Q: A phenylalanine on a strand near the C-terminus marks this site on an ATPase from unclassified Autographiviridae. The binder is a 68-residue minibinder.

Target: MKPTLYIIRGLPGSGKSTLAAHIVSGYAERDLNAITVEAEQFFVSSNGHKETYSFDRRFLGAAHDECYGRTMRYLRSGYSVVVANTFSTQREVDRYLTGLERTGMNKTVDVQIIKCVGKFRSPHRVPSRAIEKMKDRWQDVPNEVTFNGDLA

Starting design: MRIETAELSLEQFARILRRFAEAGDEQAQRAYEIFQRSGPENQRALARIYGSIPEGHFPQEELARALA

A model of the two together, with the target as the first chain:
């Protein structure tokens, strides 16, 4: 069974997290390995009882590098991976596609690119100005499908 | 013979969702609601998502019955 890389892109509140949870739940129901990976996870801390979220713009690059690295390692281990980030530009998506090519996993890993366009509540508040910048720089990418819905 | 959800027509996929929703599958119920409110582009996205999950939510035996 080939692993699948799901690239889920969309603005904050567009339904990315609920779609990611839905996909992983489908794998879990069949005892198949799948995991959600997000750059945002870099900013989550746990003390064993509680998770806290501490966003720091200075570490955005490191967060995205860590997200990419975890994605590639899980795929090589045979997991299907749902990477859920804004992915507003083609370059951000291409990073993952190029990574598959460089490692030869483009021959063994299927890719699904999904653009979420829903308007639902975001779990972390994002300033309106940041959202407008994401909209302003948004680039559609080849082979993506557009999805509007809350599957959770 | 294995039925591939990604190769189904939208009409065939709708029949599968409807059958499983009527049988009480909550994820199928939610997906069918979205399907019914959607245009063809969103309907194809749903079909692609379900078709990408190995062995899917839908056992092959039940897929065959839904399409019969």
């Amino acid at each position: 069974m080939k692993p699948t890389l799901y690239i889920i892109r969309g603005l904050p509140g567009s339904g990315k997290s609920t779609l990611a949870a839905h996909i992983v739940s489908g794998y879990a129901e069949r005892d198949l390995n799948a995991i959600t990976v997000e750059a945002e996870q870099f900013f989550v801390s746990s003390n064993g009882h509680k998770e806290t979220y501490s966003f720091d713009r200075r570490f955005l690059g490191a967060a995205h590098d860590e997200c990419y690295g975890r994605t590639m390692r899980y795929l090589r281990s045979g997991y299907s991976v749902v990477v859920a980030n804004t992915f507003s530009t083609q370059r951000e998506v291409d990073r993952y596609l190029t990574g598959l090519e460089r490692t030869g996993m483009n021959k063994t890993v299927d890719v699904q690119i999904i653009k979420c366009v829903g308007k639902f509540r975001s779990p972390h508040r994002v300033p309106s100005r940041a959202i407008e910048k994401m909209k302003d720089r948004w680039q559609d990418v080849p082979n993506e499908v557009t999805f509007n819905g809350d599957l959770a | 013979m294995r039925i591939e959800t990604a190769e189904l027509s939208l009409e065939q996929f709708a029949r599968i969702l409807r059958r499983f929703a009527e049988a009480g599958d909550e994820q199928a119920q939610r997906a069918y609601e979205i399907f019914q409110r959607s245009g063809p582009e969103n309907q194809r996205a749903l079909a692609r998502i379900y078709g990408s999950i190995p062995e899917g939510h839908f056992p092959q035996e039940e897929l065959a019955r839904a399409l019969a």

How do they fit together?

A: Every structure and outcome here is predicted by computation, and none is measured. That residue, target Phe147, meets Ile34 from binder helix 2 and Asn42, Ala45, Leu46 and Ile49 from helix 3. Further along, helix 3 lies against the target helix bearing His22, Tyr27 and Arg30.

Q: Relative to the starting design, is G56A predicted to bind more tightly or more loosely?

A: More loosely. Binder Gly56, late in helix 3, hydrogen-bonds through its backbone to target Arg30. With alanine there is no reliable placement of the binder, so contacts cannot explain the loss. The starting design stays.

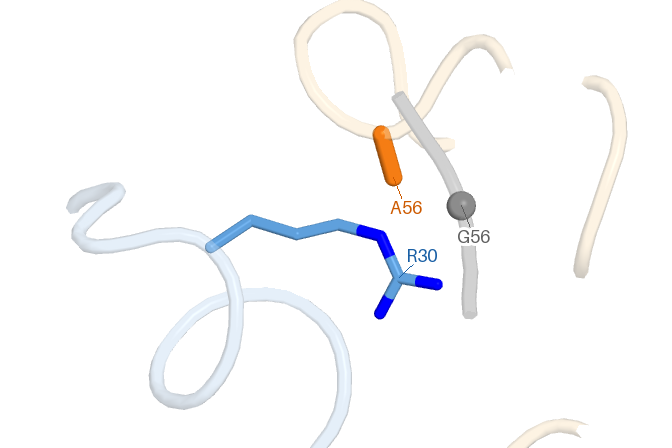
G56A beside target Arg30, with the old side chain in gray, the new one in orange and target residues in blue. Here and below, any dashes link polar atoms that lie close in one sampled model; only those that persist from model to model count as bonds in the text.

Q: Is predicted binding impaired by Q27H?

A: No, it's preserved. On binder helix 2, Gln27 rests against target His22. Histidine keeps that contact, reaches target Glu29 and hydrogen-bonds to Ser25 and the Gly26 backbone. However, binder Arg30 lets go of target Asp150 and Leu151, which may offset the gains. The mutation is not kept.

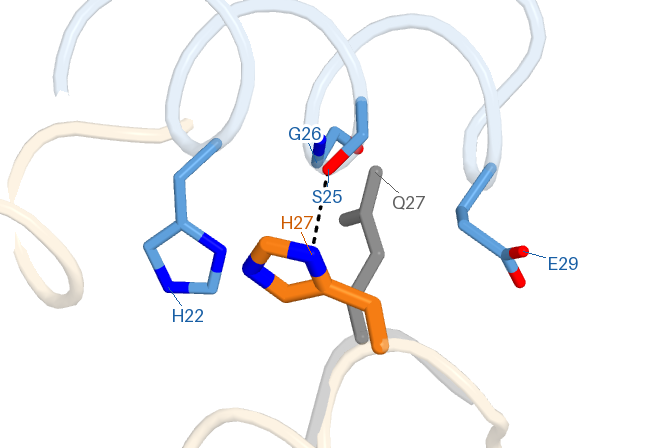
Q27H with target His22, Ser25, Gly26 and Glu29, the old binder laid onto the new pose.

Q: Would A31K be expected to make binding worse or better?

A: Better. Ala31 on binder helix 2 only grazes target Leu151, whereas lysine forms a salt bridge with target Glu29. That pairing plausibly outweighs the like charge of nearby target Arg30. Binder Arg37 also gains hydrogen bonds to the target backbone at Asp150 and Ala152. This becomes the best design so far.

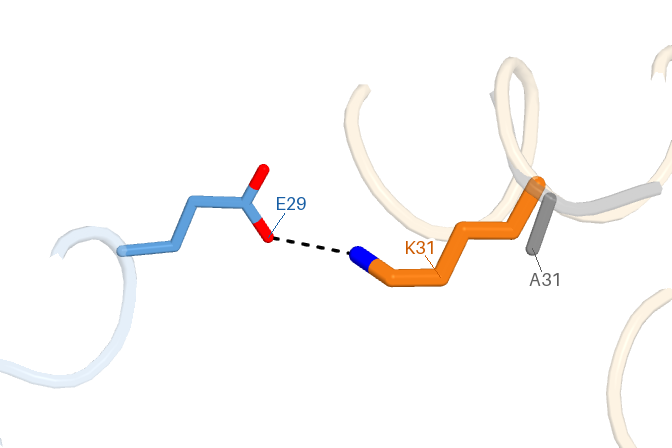
A31K beside target Glu29.

Q: Is that design likely to gain or lose affinity with I34Y, N42L and I53Y?

A: Likely to lose a great deal. Beforehand, binder Ile34 touches target Leu151, Asn42 hydrogen-bonds to target Asn148, and Ile53 lies against target Gly26, Tyr27 and Arg30. Afterwards, no dependable pose emerges. Leucine has no side-chain hydrogen bonds to offer and the tyrosines may crowd the interface, but the blame cannot be divided. All three are dropped.

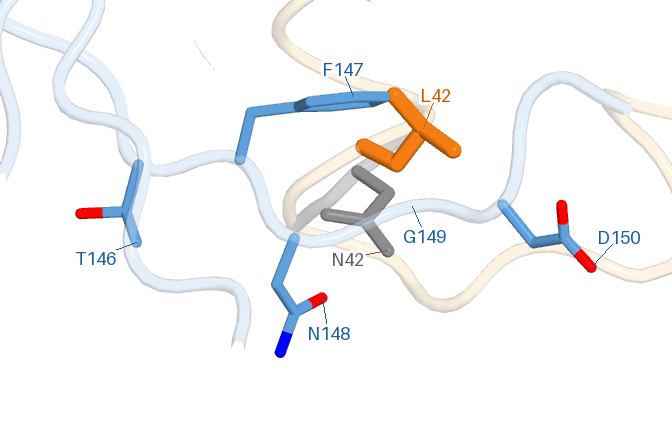
N42L with target Thr146 through Asp150, the variant laid onto the earlier design's pose.

Q: Tell me plainly whether A45V, P54F and G56A together help or harm modelled binding.

A: They help greatly. All lie on binder helix 3. Val45 keeps alanine's contacts with target Val145 and Phe147 and adds Ile114, perhaps filling that hydrophobic patch better. Phe54 gives up proline's packing against target Met1, Tyr27 and Leu32, while Ala56 now meets Met1. No one mutation can take the credit, although G56A, unfavorable alone, evidently works in this company. All three join Lys31 in the best design so far.

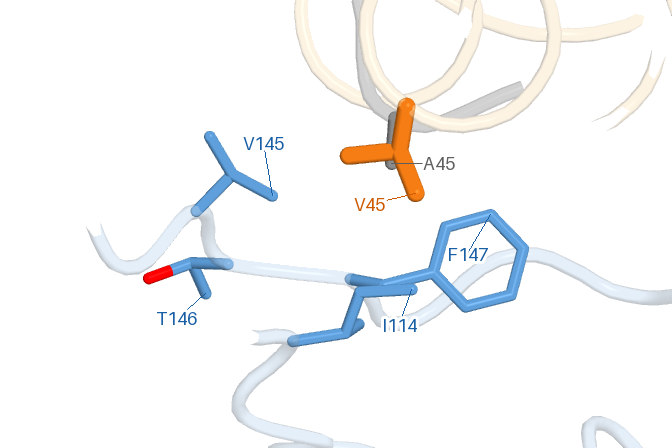
A45V with target Ile114, Val145, Thr146 and Phe147.

Q: Relative to this design, is R37T a tighter or a looser binder in the prediction?

A: Neither. On binder helix 2, Arg37 hydrogen-bonds to the backbone of target Asp150 and Ala152, and threonine makes no lasting contact. Bonds to the very end of a chain may be worth little because such tails are often mobile. Arg37 stays.

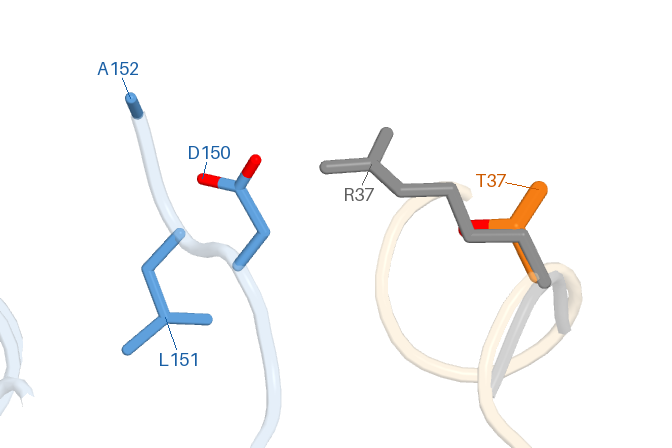
R37T with target Asp150, Leu151 and Ala152.

Q: Is computed binding impaired by E41I, I49V and A56V?

A: Yes, severely. Along binder helix 3, Ile41 packs against target Thr146, which glutamate only brushed. The shorter Val49 keeps target Tyr6 and Ile23 but loses Ile114, and Val56 loses target Met1. Branching next to the backbone may suit this helix poorly at 41 or 56, though the mutations aren't separated here. None is kept.

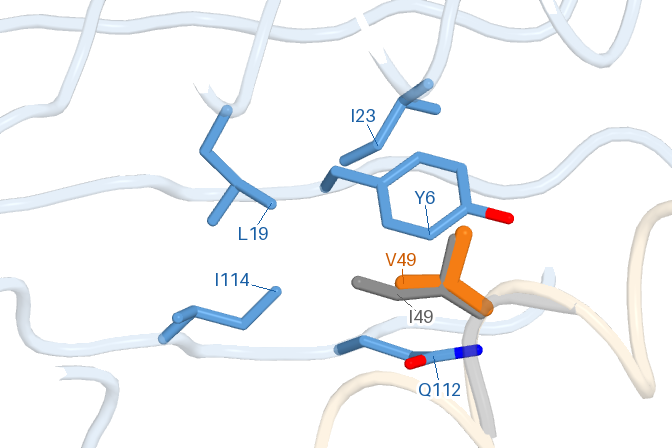
I49V among target Tyr6, Leu19, Ile23, Gln112 and Ile114.

Q: Would K31A, N42D and A56G make predicted binding worse or better?

A: Worse. Binder Lys31 has no stable contact in the best design so far, nor does alanine there. Gly56 gives up target Met1. Binder Asp42 still meets target Phe147 and bonds to the Asn148 and Gly149 backbone, but loses the bond to the Asn148 side chain. The new charge or the lost packing could be responsible, and the design is set aside.

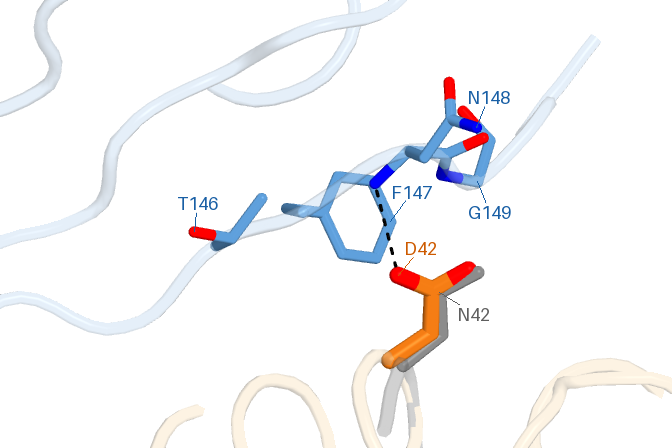
N42D with target Thr146, Phe147, Asn148 and Gly149.

Q: Is E41D likely to gain or lose affinity?

A: Likely neither; affinity probably holds. Early in binder helix 3, either acid only skims target Thr146, so shortening the side chain presumably has little to disturb. Glu41 remains.

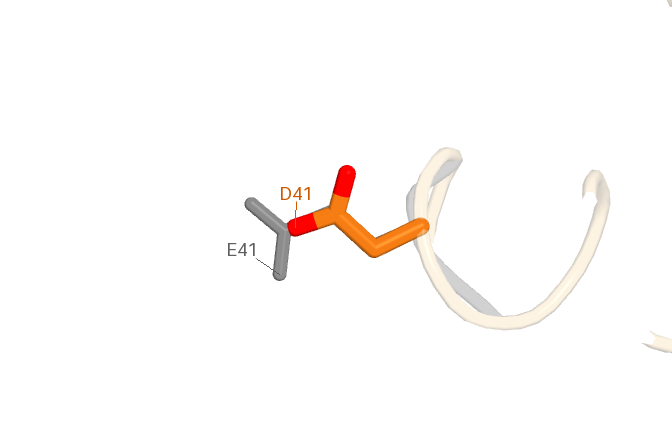
E41D, with no target residue close enough to be drawn.

Q: Does K31F help or harm modelled binding?

A: Neither, really. The ring on binder helix 2 makes only glancing contact with target His22 and Gly26. Lysine's earlier salt bridge is already absent, which may be why replacing it costs nothing evident. Lys31 is retained.

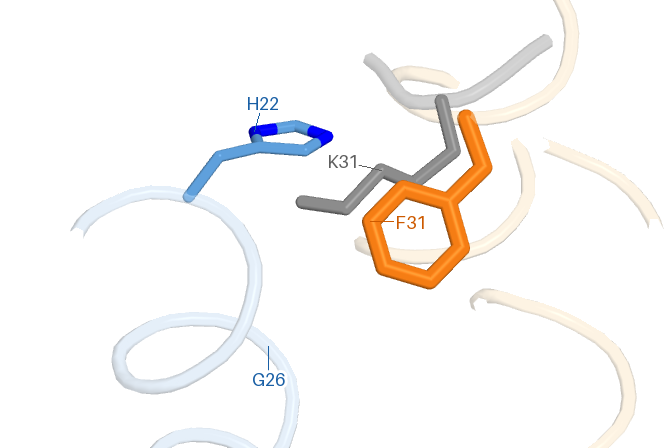
K31F near target His22 and Gly26.

Q: Against the best design so far, is A56W predicted to be tighter or looser?

A: Much looser. Tryptophan touches target Met1 as alanine does, while packing against target Arg30 passes from binder Phe58 to Phe54. The likely reading is that so large a ring disturbs how the end of helix 3 sits. With only one mutation, the loss belongs to position 56, and alanine stays.

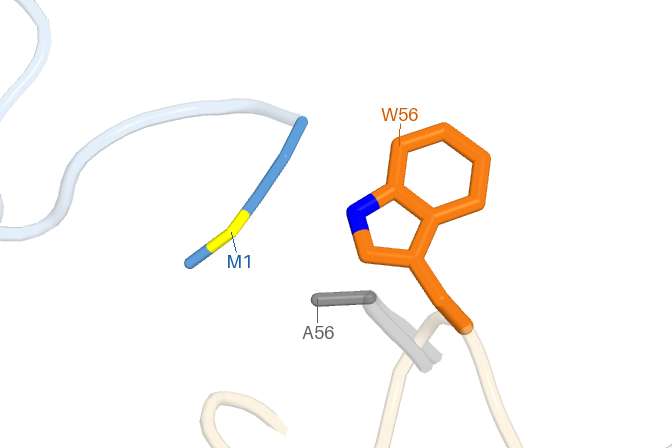
A56W beside target Met1, the old binder laid onto the new pose.

Q: Is binding expected to be impaired by R37A?

A: No, it's preserved. Like threonine, alanine at binder position 37 abandons the hydrogen bonds to target Asp150 and Ala152, strengthening the inference that they add little. With no gain, the mutation isn't carried forward.

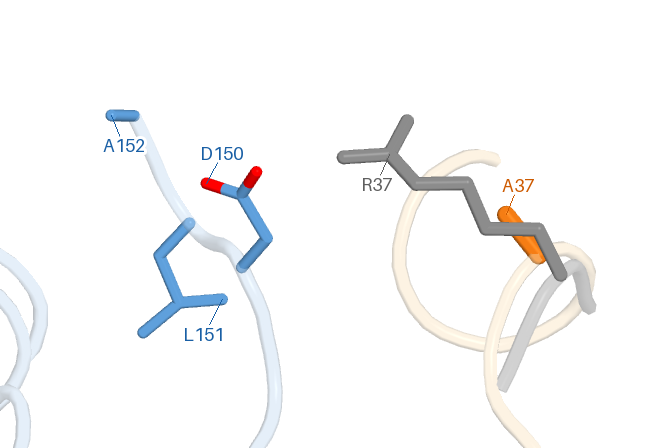
R37A with target Asp150, Leu151 and Ala152.

Q: Would Q27W, R48L and A56F make computed binding worse or better?

A: Far worse. Binder Trp27 keeps the bond to the target Gly26 backbone but loses the one to Glu29. On helix 3, Leu48 trades arginine's hydrogen bonds with target Val111 and Gln112 for packing against Val145. Phe56 spreads over target Met1, Lys2 and Leu32. Despite that wider contact, bulk at 56 is a suspect given A56W, although the other mutations may contribute. The design is discarded.

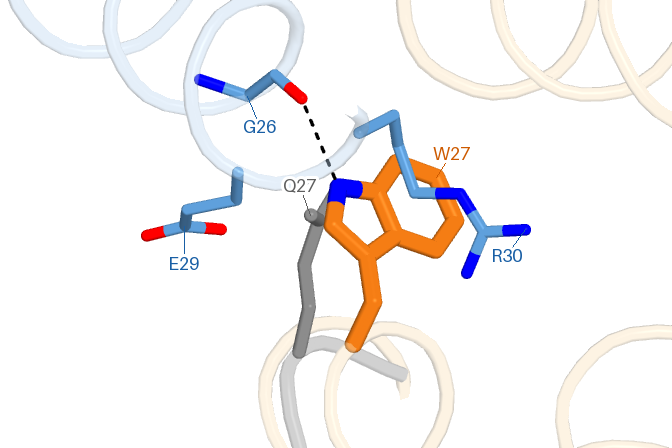
Q27W with target Gly26, Glu29 and Arg30.

Q: Is a design with Q27D, V45A and A47L likely to gain or lose affinity?

A: Likely neither. Binder Asp27 forms a salt bridge with target Arg30 but sits near the like-charged Glu29. Ala45 keeps target Phe147 and loses Ile114 and Val145, while Leu47, also on helix 3, stays clear of the target as alanine did. Binder Arg48 picks up target Val145, so gains and losses may cancel. Valine at 45 appears dispensable in this combination, but nothing is adopted.

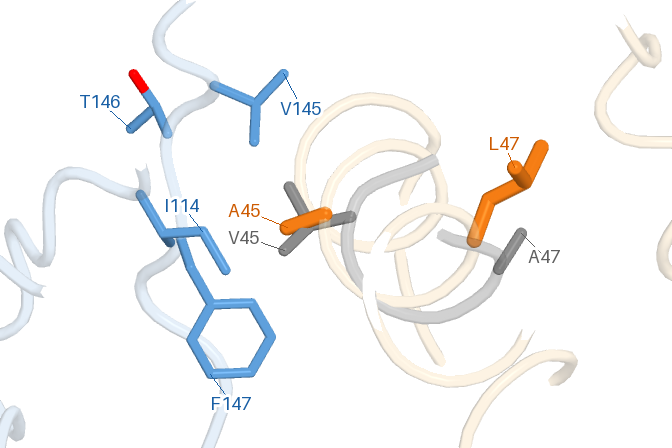
V45A and A47L with target Ile114, Val145, Thr146 and Phe147.

Q: Plainly, do S52D, F54N and A56D help or harm predicted binding?

A: They harm it badly. On binder helix 3, Asp52 adds a hydrogen bond to target Tyr6 alongside the one to Gln112, and Asn54 bonds to target Arg30. Yet Asp56 scarcely reaches target Met1, and binder Ile49 loses target Ile114. Stripping water from two carboxylates beside a largely nonpolar surface may cost more than the new bonds repay. These are dropped.

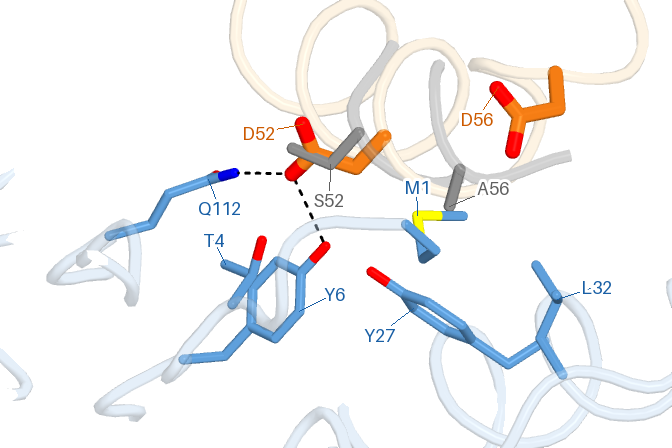
S52D and A56D with target Met1, Thr4, Tyr6, Tyr27, Leu32 and Gln112.

Q: Is I49V alone modelled as a tighter or a looser binder?

A: Neither; predicted affinity about matches the best design so far. Binder Val49 again holds target Tyr6 and Ile23 and loses Ile114. The large loss in the earlier combination therefore points to E41I, A56V or an interplay among the mutations. Ile49 stays.

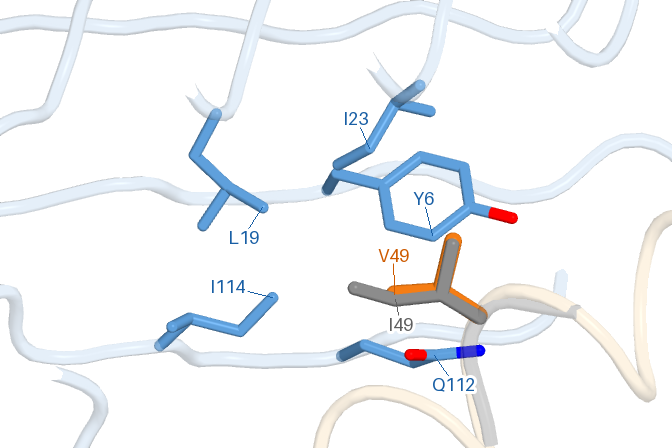
I49V with target Tyr6, Leu19, Ile23, Gln112 and Ile114.

Q: Is predicted binding impaired by Q27I, A28V and I34E?

A: Yes, impaired. All sit on binder helix 2. Ile27 lies against target Glu29 and Arg30 without glutamine's hydrogen bonds, and Val28, like alanine, hardly meets that arginine. Glu34 bonds to target His22 but puts a charge where isoleucine lightly touched His22, Asp150 and Leu151. Binder Leu46 also loses target Phe147. Any of these might matter, and no mutation is kept.

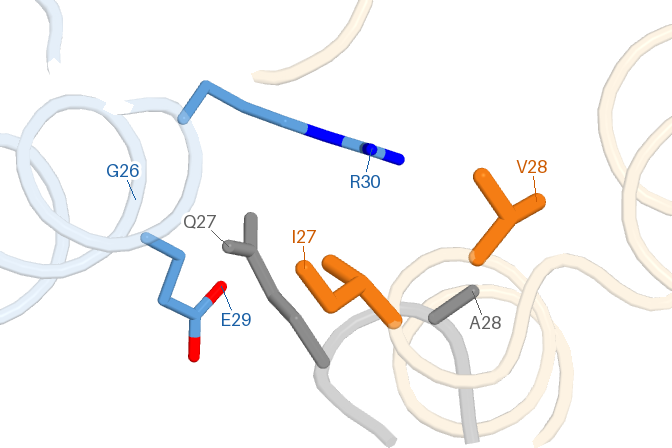
Q27I and A28V with target Gly26, Glu29 and Arg30.

Q: Would K31N, I34Y and R37N be expected to make binding worse or better?

A: Neither better nor worse. On binder helix 2, Asn31 grazes target His22 and Asn37 loses arginine's bonds to the target's tail. Tyr34 packs against target Asp150 and Leu151 and bonds to the Asp150 backbone. Its acceptance here shifts suspicion for the earlier loss toward N42L or I53Y, though the background differs. These mutations aren't adopted.

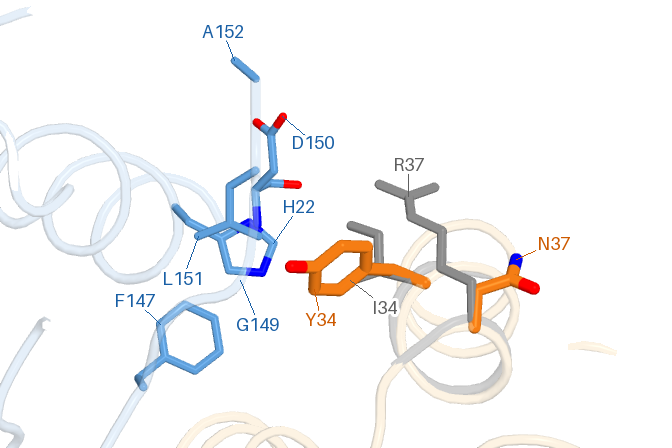
I34Y and R37N with target His22, Phe147 and Gly149 through Ala152.

Q: Which design comes out best overall?

A: The one carrying A31K, A45V, P54F and G56A. It is predicted to bind far better than the start, with a confidently modelled interface.

Final design: MRIETAELSLEQFARILRRFAEAGDEQAQRKYEIFQRSGPENQRVLARIYGSIFEAHFPQEELARALA

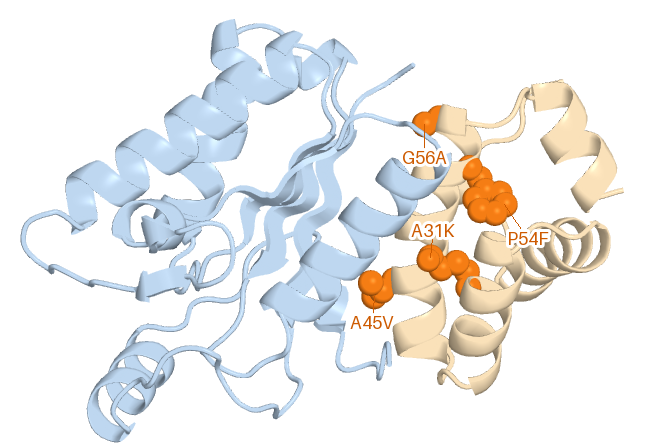
The whole final complex, with the target in pale blue, the binder in pale orange and side chains that differ from the start as orange spheres.

Q: What does this target want from a binder?

A: The predictions favor a hydrophobic face on binder helix 3. Val45 and Leu46 cover target Phe147, Ile49 meets target Tyr6, Ile23 and Ile114, and Ile53 rests on target Gly26 and Tyr27. Valine also serves at 49. Around that face, binder Asn42 hydrogen-bonds to target Asn148, Arg48 and Ser52 to target Gln112, and Tyr50 to target His22. Designs replacing 42, 48, 52 or 53 fare worse, though always with other mutations present.

At binder position 56, they favor a small side chain against target Met1, specifically alanine in the company of Val45 and Phe54. Tryptophan there is the clearest thing to avoid, and valine, phenylalanine and aspartate appear only in much poorer combinations.

Helix 2 is more forgiving. Polar binder residues such as Gln27 and Arg30, with Asp25 in the preceding loop, complement target Glu29 and Arg30. Lysine at 31 helps the starting design but is later replaceable, and position 37 needs no long side chain. Extra contacts alone are a poor guide: the predictions favor preserving the fit of helix 3 over adding bulk or charge at its far end.